Side chains at a nanobody's interface with a Dyadobacter monooxygenase

One serine sets this site apart. It lies in a strand of our target, an antibiotic biosynthesis monooxygenase from Dyadobacter, yet its backbone is free to pair with another protein.

Here is the target: MEPQPDNQIAFISKYLIPAASKAPFLERQQIAAAFIRKLDGLISSHAYERVTETGDTEYITIATWVSEESVGNAREAVNAENQRTGFNRAEMLQKLNIKMEPGLFREDRG

And here is the starting nanobody: QVQLVESGGGLVQAGGSLRLSCAASGFDFEDNLMGWYRQAPGKQRELVAAILRSGKPYYADFVKGRFTISRGNAKNTVYLQMNSLSVEDTAVYYCATNVFPPGSVFASLYWGQGTQVTVSS

Predicted starting complex, target first:
Amino acid sequence: MEPQPDNQIAFISKYLIPAASKAPFLERQQIAAAFIRKLDGLISSHAYERVTETGDTEYITIATWVSEESVGNAREAVNAENQRTGFNRAEMLQKLNIKMEPGLFREDRG
Amino acid sequence: QVQLVESGGGLVQAGGSLRLSCAASGFDFEDNLMGWYRQAPGKQRELVAAILRSGKPYYADFVKGRFTISRGNAKNTVYLQMNSLSVEDTAVYYCATNVFPPGSVFASLYWGQGTQVTVSS
């Protein structure tokens, strides 16, 4: 049975961050969040964290967008801005030993 | 302080039409996404339509071309024209907007008090 239609989409990213990497990670996330607030189609956003037994931080971002199209436009805008500023996200994550799992999610309405 | 006041709801027979309005204040209307959500008894609130800062509209799949969202920036008002209504459209309809609270990089969604739409068969 097909799920109920819903245009809203959540972009959720989970990060596992070594303790030494937390400060530079959070500094970069502030820059990214400030850029994203300029983009059209963002409905709401949140970030959550906890510290694991090994001292690592699990960090989760949740951004709800009006549609998959708006997420796609935002991804393109972020990529273009990263190119403009010379920022390489994959390289930063590798240098800081940060693991990331991004995904698009629909609300489970039962 | 964000204020959203919905009007235009009521009782209508299936196949009929209603036009909802939402008067907005307390934020820069032209710089914010505006939307309509609805909540039927026992169900979660769901997006009906949104109109972006650019003016581009988005509609939930269940709308199927029956509704039109628009905004009048000079009047700080967002509208939802609802045609070909069916019993499934019975719900409280809420006007909504996103706002960034002071000192936050995270957007919060704000709601009005809602207006009841009841569609009889």

Numbering runs sequentially along each chain, without an antibody scheme. The serine is target S45, and the binder's CDR3 lies along it, next to a target helix bearing A33 and R37. CDR2 meets the target loops around D40 and V66. Every structure and every effect on binding here is computed by a predictive model, and none is measured. Each round edits the best design so far, which we call the reference.

Round 1. Mutant F100E/F106N; predicted target binding is preserved. In CDR3, position 100 gives up its packing on target R37 and L42. Position 106 keeps target H46 but trades its other packing for a hydrogen bond to the A47 backbone. New polar contacts may offset the lost rings. The start remains our reference.

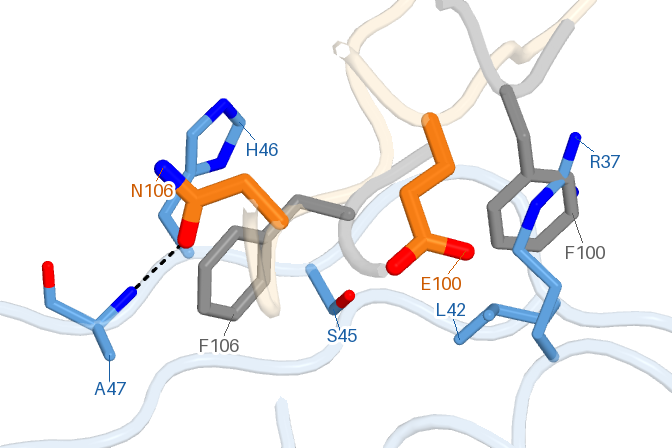
F100E/F106N beside target R37, L42 and S45 to A47, with old side chains gray, new ones orange and target residues blue. Throughout, dashed lines are the polar contacts of just the one model drawn; the description keeps to bonds found in a majority of the models.

Round 2. When L33Q is modeled, the complex is greatly destabilized. This CDR1 leucine rests on target G41, and with glutamine the binder cannot be placed reliably. Glycine leaves a flat patch of backbone, which plausibly suits a nonpolar cover better than an amide.

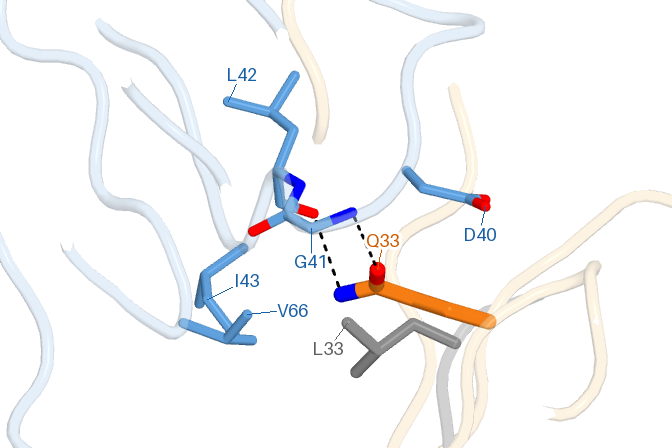
L33Q near target D40 to I43.

Round 3. The predicted consequence of R53K/A107L is weakened binding. In the reference, CDR2's R53 forms a salt bridge with target D40, while CDR3's A107 pairs backbone to backbone with target S45. The variant yields no trustworthy arrangement. Leucine may crowd the strand, but we cannot separate the edits.

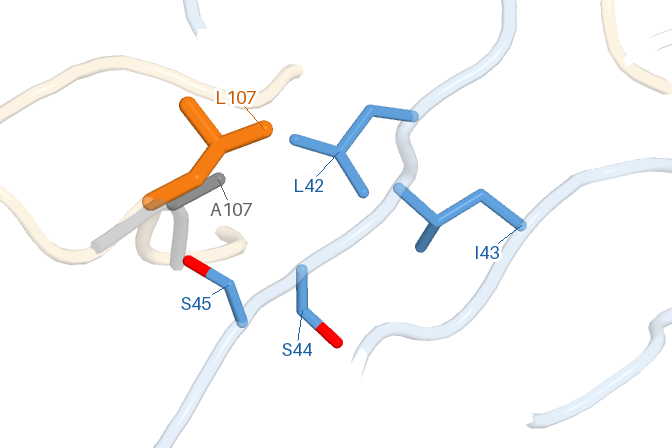
A107L beside target L42 to S45.

Round 4. The F106Y variant looks, in prediction, like a better binder than the reference. The ring keeps its place on target S45, H46 and A47, and adds packing on A33 and hydrogen bonds to target Q29 and Y59. The new hydroxyl apparently reaches polar partners at no cost in packing. We carry F106Y forward.

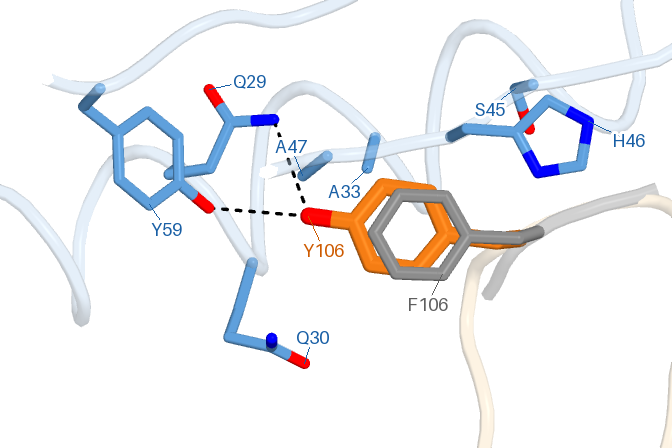
F106Y among target Q29, A33, H46 and Y59.

Round 5. Computed binding strength for Y58H/F100A seems higher than for the reference. In CDR2, histidine stays against target V66, leaves S67 and adds a hydrogen bond to the V66 backbone. Alanine at 100 only grazes target R37, where phenylalanine packed. Either the new bond or the reduced bulk could help, and we keep both edits.

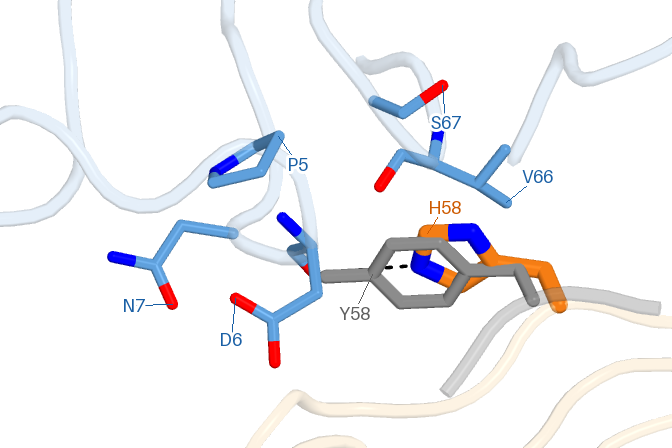
Y58H beside target V66 and S67.

Round 6. Mutant Y106V; predicted target binding is sharply diminished. Valine retains only the packing on target H46, losing the rest along with the bonds to target Q29 and Y59. It is presumably too short to bridge strand and helix.

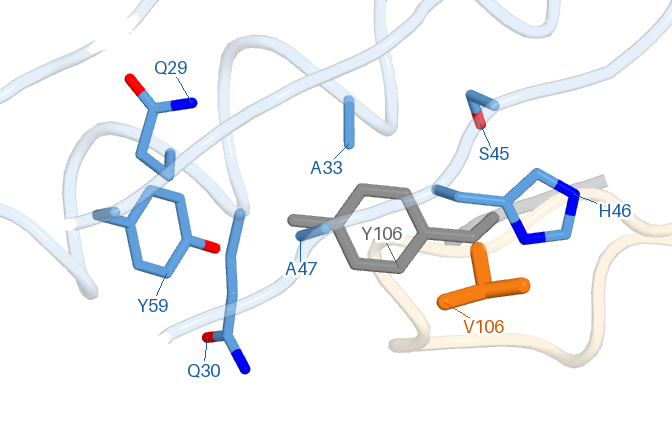
Y106V among target Q29, H46 and Y59.

Round 7. When R53Q is modeled, the complex is stabilized. In this reference the arginine bonds to the target K38 backbone, but it has no salt bridge and sits near the like charge of target R37. Glutamine instead bonds to the backbone of target L39, G41 and L42. A neutral amide probably suits this loop while easing repulsion. R53Q joins the reference.

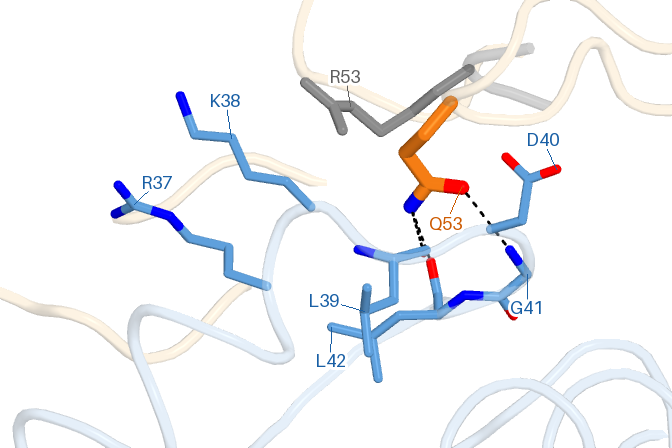
R53Q against target R37 to L42.

Round 8. The computed consequence of Q53N/Y106M is weakened binding. Asparagine, a carbon shorter, loses glutamine's bonds to the target loop backbone. Methionine still lies against target A33, S45 and H46, but cannot replace the bonds to target Q29 and Y59. Either loss could be responsible.

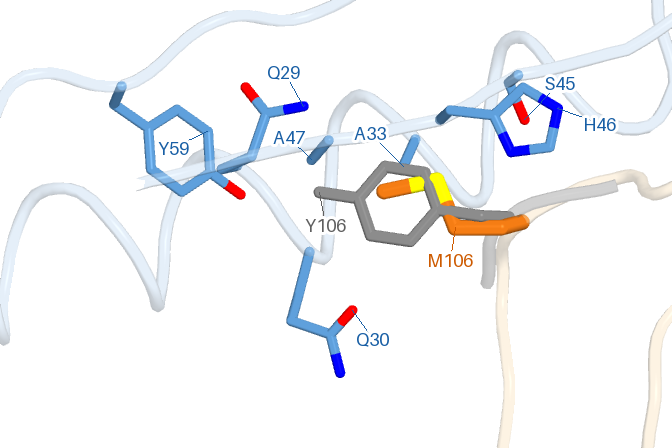
Y106M among target Q29, A33, H46 and Y59.

Round 9. The N98V/Y106N variant looks like a worse binder than the reference in the model. CDR3's N98 bonds to the backbone of target L42 and I43, whereas valine merely leans on I43. Asparagine at 106 finds the target A47 backbone but not target Q29 or Y59. The new contacts apparently fail to repay the losses.

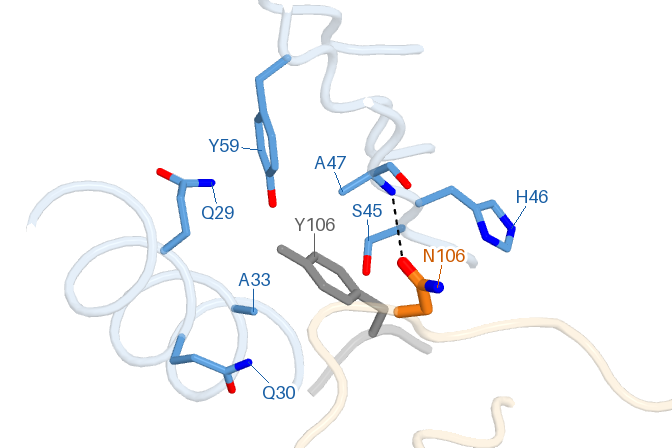
Y106N near target H46, A47 and Y59.

Round 10. Predicted binding strength for V105E seems lower than for the reference. This CDR3 residue still sits on target Q30, A33 and A34, and even gains a salt bridge to R37. However, binder Y106 loses its bond to target Q29. That loss, or the cost of holding a charge against alanines, may outweigh the salt bridge.

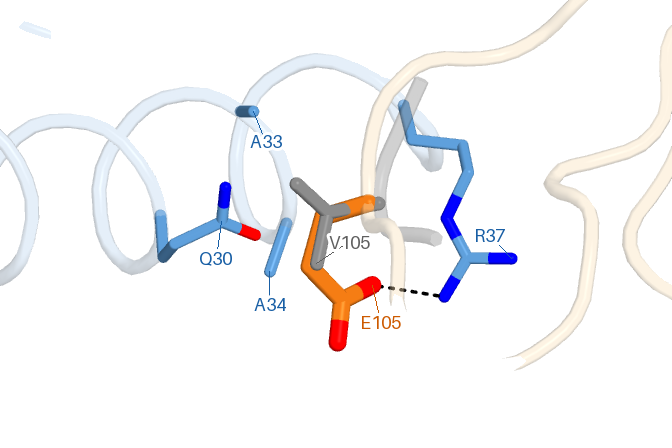
V105E against target Q30, A33, A34 and R37.

Round 11. Mutant N98K/Y106D; predicted target binding is greatly diminished. Charges replace both the amide that bonds to the target L42 backbone and the ring that covers target H46. No dependable complex emerges, so blaming buried charge is only an inference.

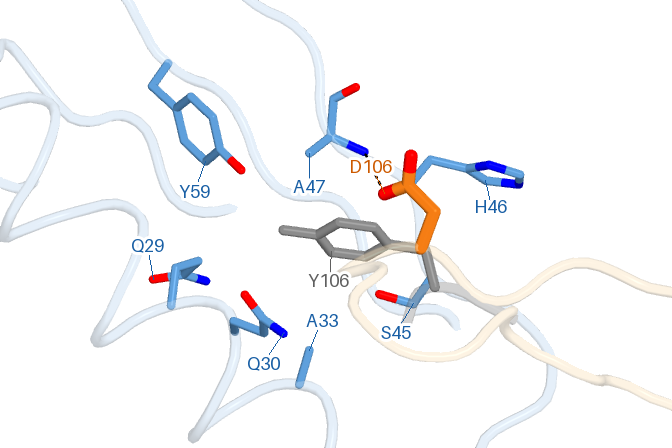
Y106D with target Q29, H46 and Y59.

Round 12. When Q53R/N98Q is modeled, the complex is destabilized. Arginine returns to target K38 and abandons the backbone of L39, G41 and L42. The longer amide at 98 keeps its bond to target L42 but loses I43. This agrees with round 7, though either edit may contribute.

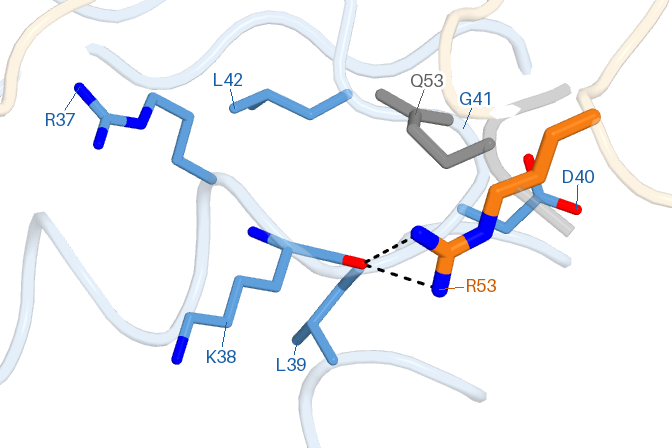
Q53R against target R37 to L42.

Round 13. The expected consequence of K56H is preserved binding. This CDR2 lysine has no lasting target partner in the current reference, and histidine only brushes target D40. Little seems to be at stake, and we keep the lysine.

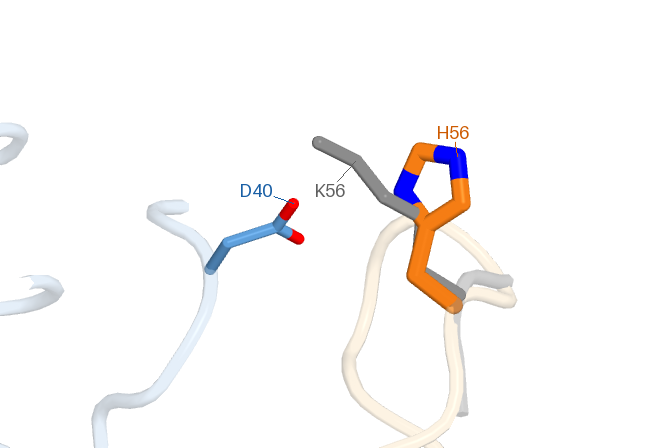
K56H near target D40.

Round 14. The L52M/S108R variant looks, as modeled, like a better binder than the reference. In CDR2, methionine keeps target D40 and exchanges V66 for G41. In CDR3, where serine hardly reached target H46, arginine lies against it and bonds to the S45 backbone. Binder Q53 and framework Q44 also gain bonds to the backbone of target R37 and R109, respectively. Longer reach may help at either edited position, and both edits go forward.

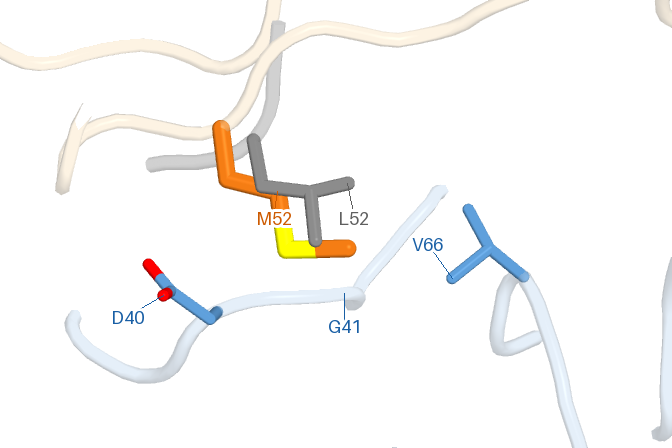
L52M beside target D40, G41 and V66.

Round 15. Computed binding strength for A100F/A107I seems far lower than for the reference. Position 100 touches target R37 either way. Isoleucine at 107 keeps the pairing with target S45 but shifts from R37 to L42 and S44, while binder Y106 and Q53 lose their bonds to target Q29 and R37. Added bulk may push the loops out of position, though we cannot say which edit does it.

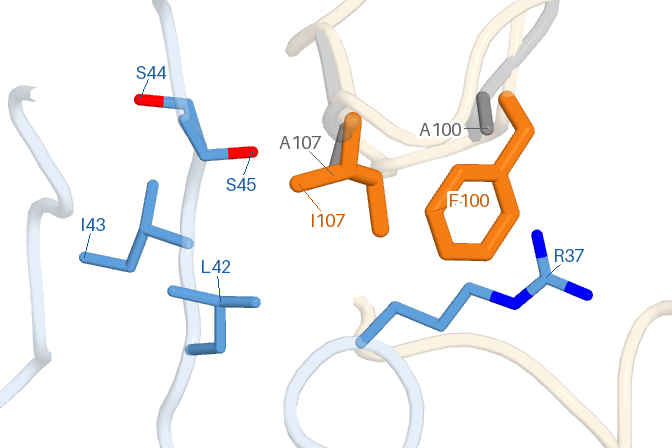
A100F/A107I beside target R37 and L42 to S45.

Round 16. Mutant M52F/Y106V; predicted target binding is diminished. Phenylalanine adds contact with target V66, but valine again forfeits target Q29, A33, A47 and Y59. Round 6 makes valine the likely cause, leaving phenylalanine's own effect unknown.

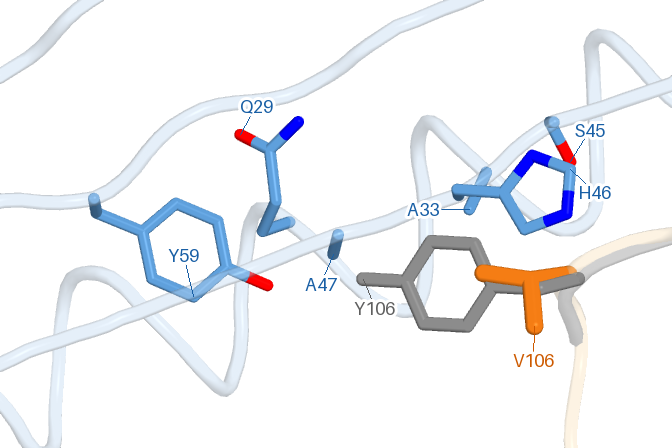
Y106V among target Q29, S45, H46 and Y59.

Round 17. When R108L is modeled, the complex is destabilized. Leucine still covers target H46, but its side chain cannot bond to the S45 backbone. This lone edit suggests that arginine's polar tip contributes something beyond packing.

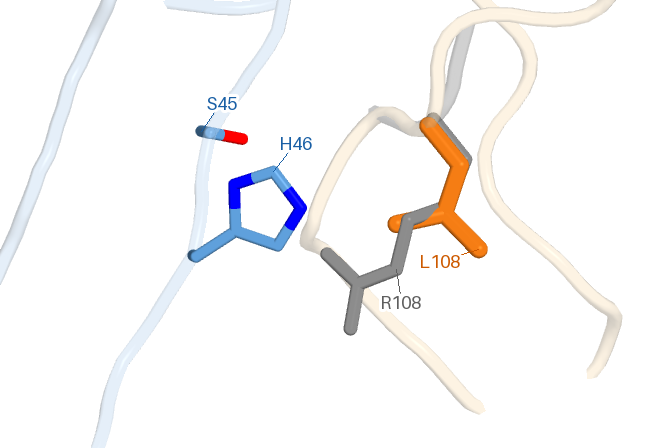
R108L beside target S45 and H46.

Round 18. The predicted consequence of V105F is greatly weakened binding. Phenylalanine touches the same target residues as valine, Q30, A33 and A34, so local contacts do not explain the drop. Binder Q44 and Q53 lose bonds to the target backbone, hinting that the larger ring displaces the binder.

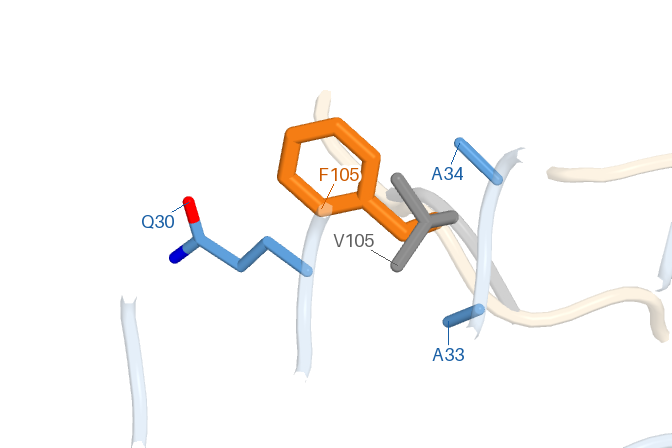
V105F against target Q30, A33 and A34.

Round 19. Modeled binding strength for H58Y/R108S seems lower than for the reference. Both edits restore starting residues. Tyrosine rests on target V66 and S67 without histidine's bond to the backbone, and serine lets go of target S45 and H46. Both losses plausibly matter, in unknown shares.

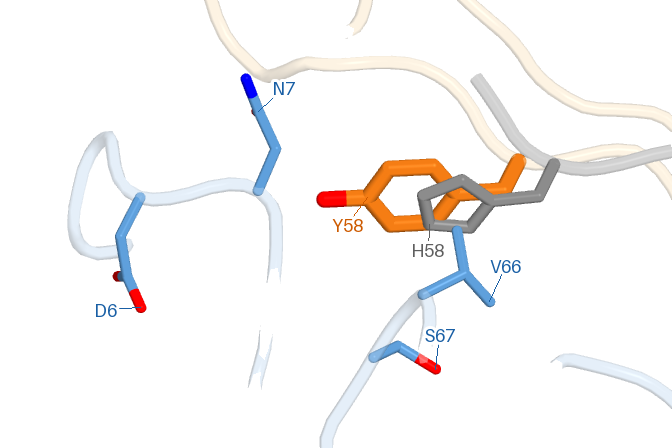
H58Y beside target V66 and S67.

The best design overall is therefore that of round 14, which carries L52M/R53Q/Y58H/F100A/F106Y/S108R. It is predicted to bind far better than the start, with a confidently modeled interface.

Here is its sequence: QVQLVESGGGLVQAGGSLRLSCAASGFDFEDNLMGWYRQAPGKQRELVAAIMQSGKPHYADFVKGRFTISRGNAKNTVYLQMNSLSVEDTAVYYCATNVAPPGSVYARLYWGQGTQVTVSS

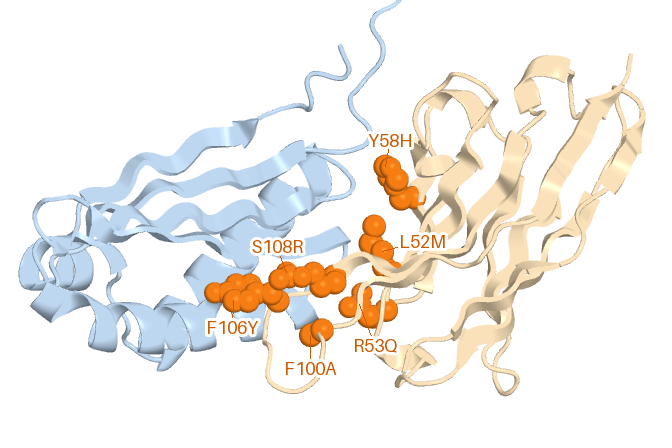
The final complex, with the target pale blue, the binder pale orange and side chains that differ from the start as orange spheres.

So what does this target want? The predictions favor a CDR3 that pairs its backbone with target S45 and places tyrosine at 106, where the ring covers the strand and the hydroxyl can reach target Q29 and Y59. Around it, they favor a compact nonpolar valine at 105 against the helix, and arginine at 108 to combine packing with a hydrogen bond. Alanines at binder 100 and 107 and asparagine at 98 complete the loop, though their support comes only from paired edits.

Over the target's D40 loop, the predictions favor leucine at binder 33 and neutral glutamine at 53. Methionine at 52 and histidine at 58 belong to the best design, but neither is tested alone, and position 56 accepts lysine or histidine.

They disfavor glutamine at 33, a positive charge at 53, an acid or a large ring at 105, added bulk at 100 and 107 together, and trading the tyrosine at 106 for anything smaller. Much of what this site offers is exposed backbone, and the favored side chains seem to be those that reach it without crowding it.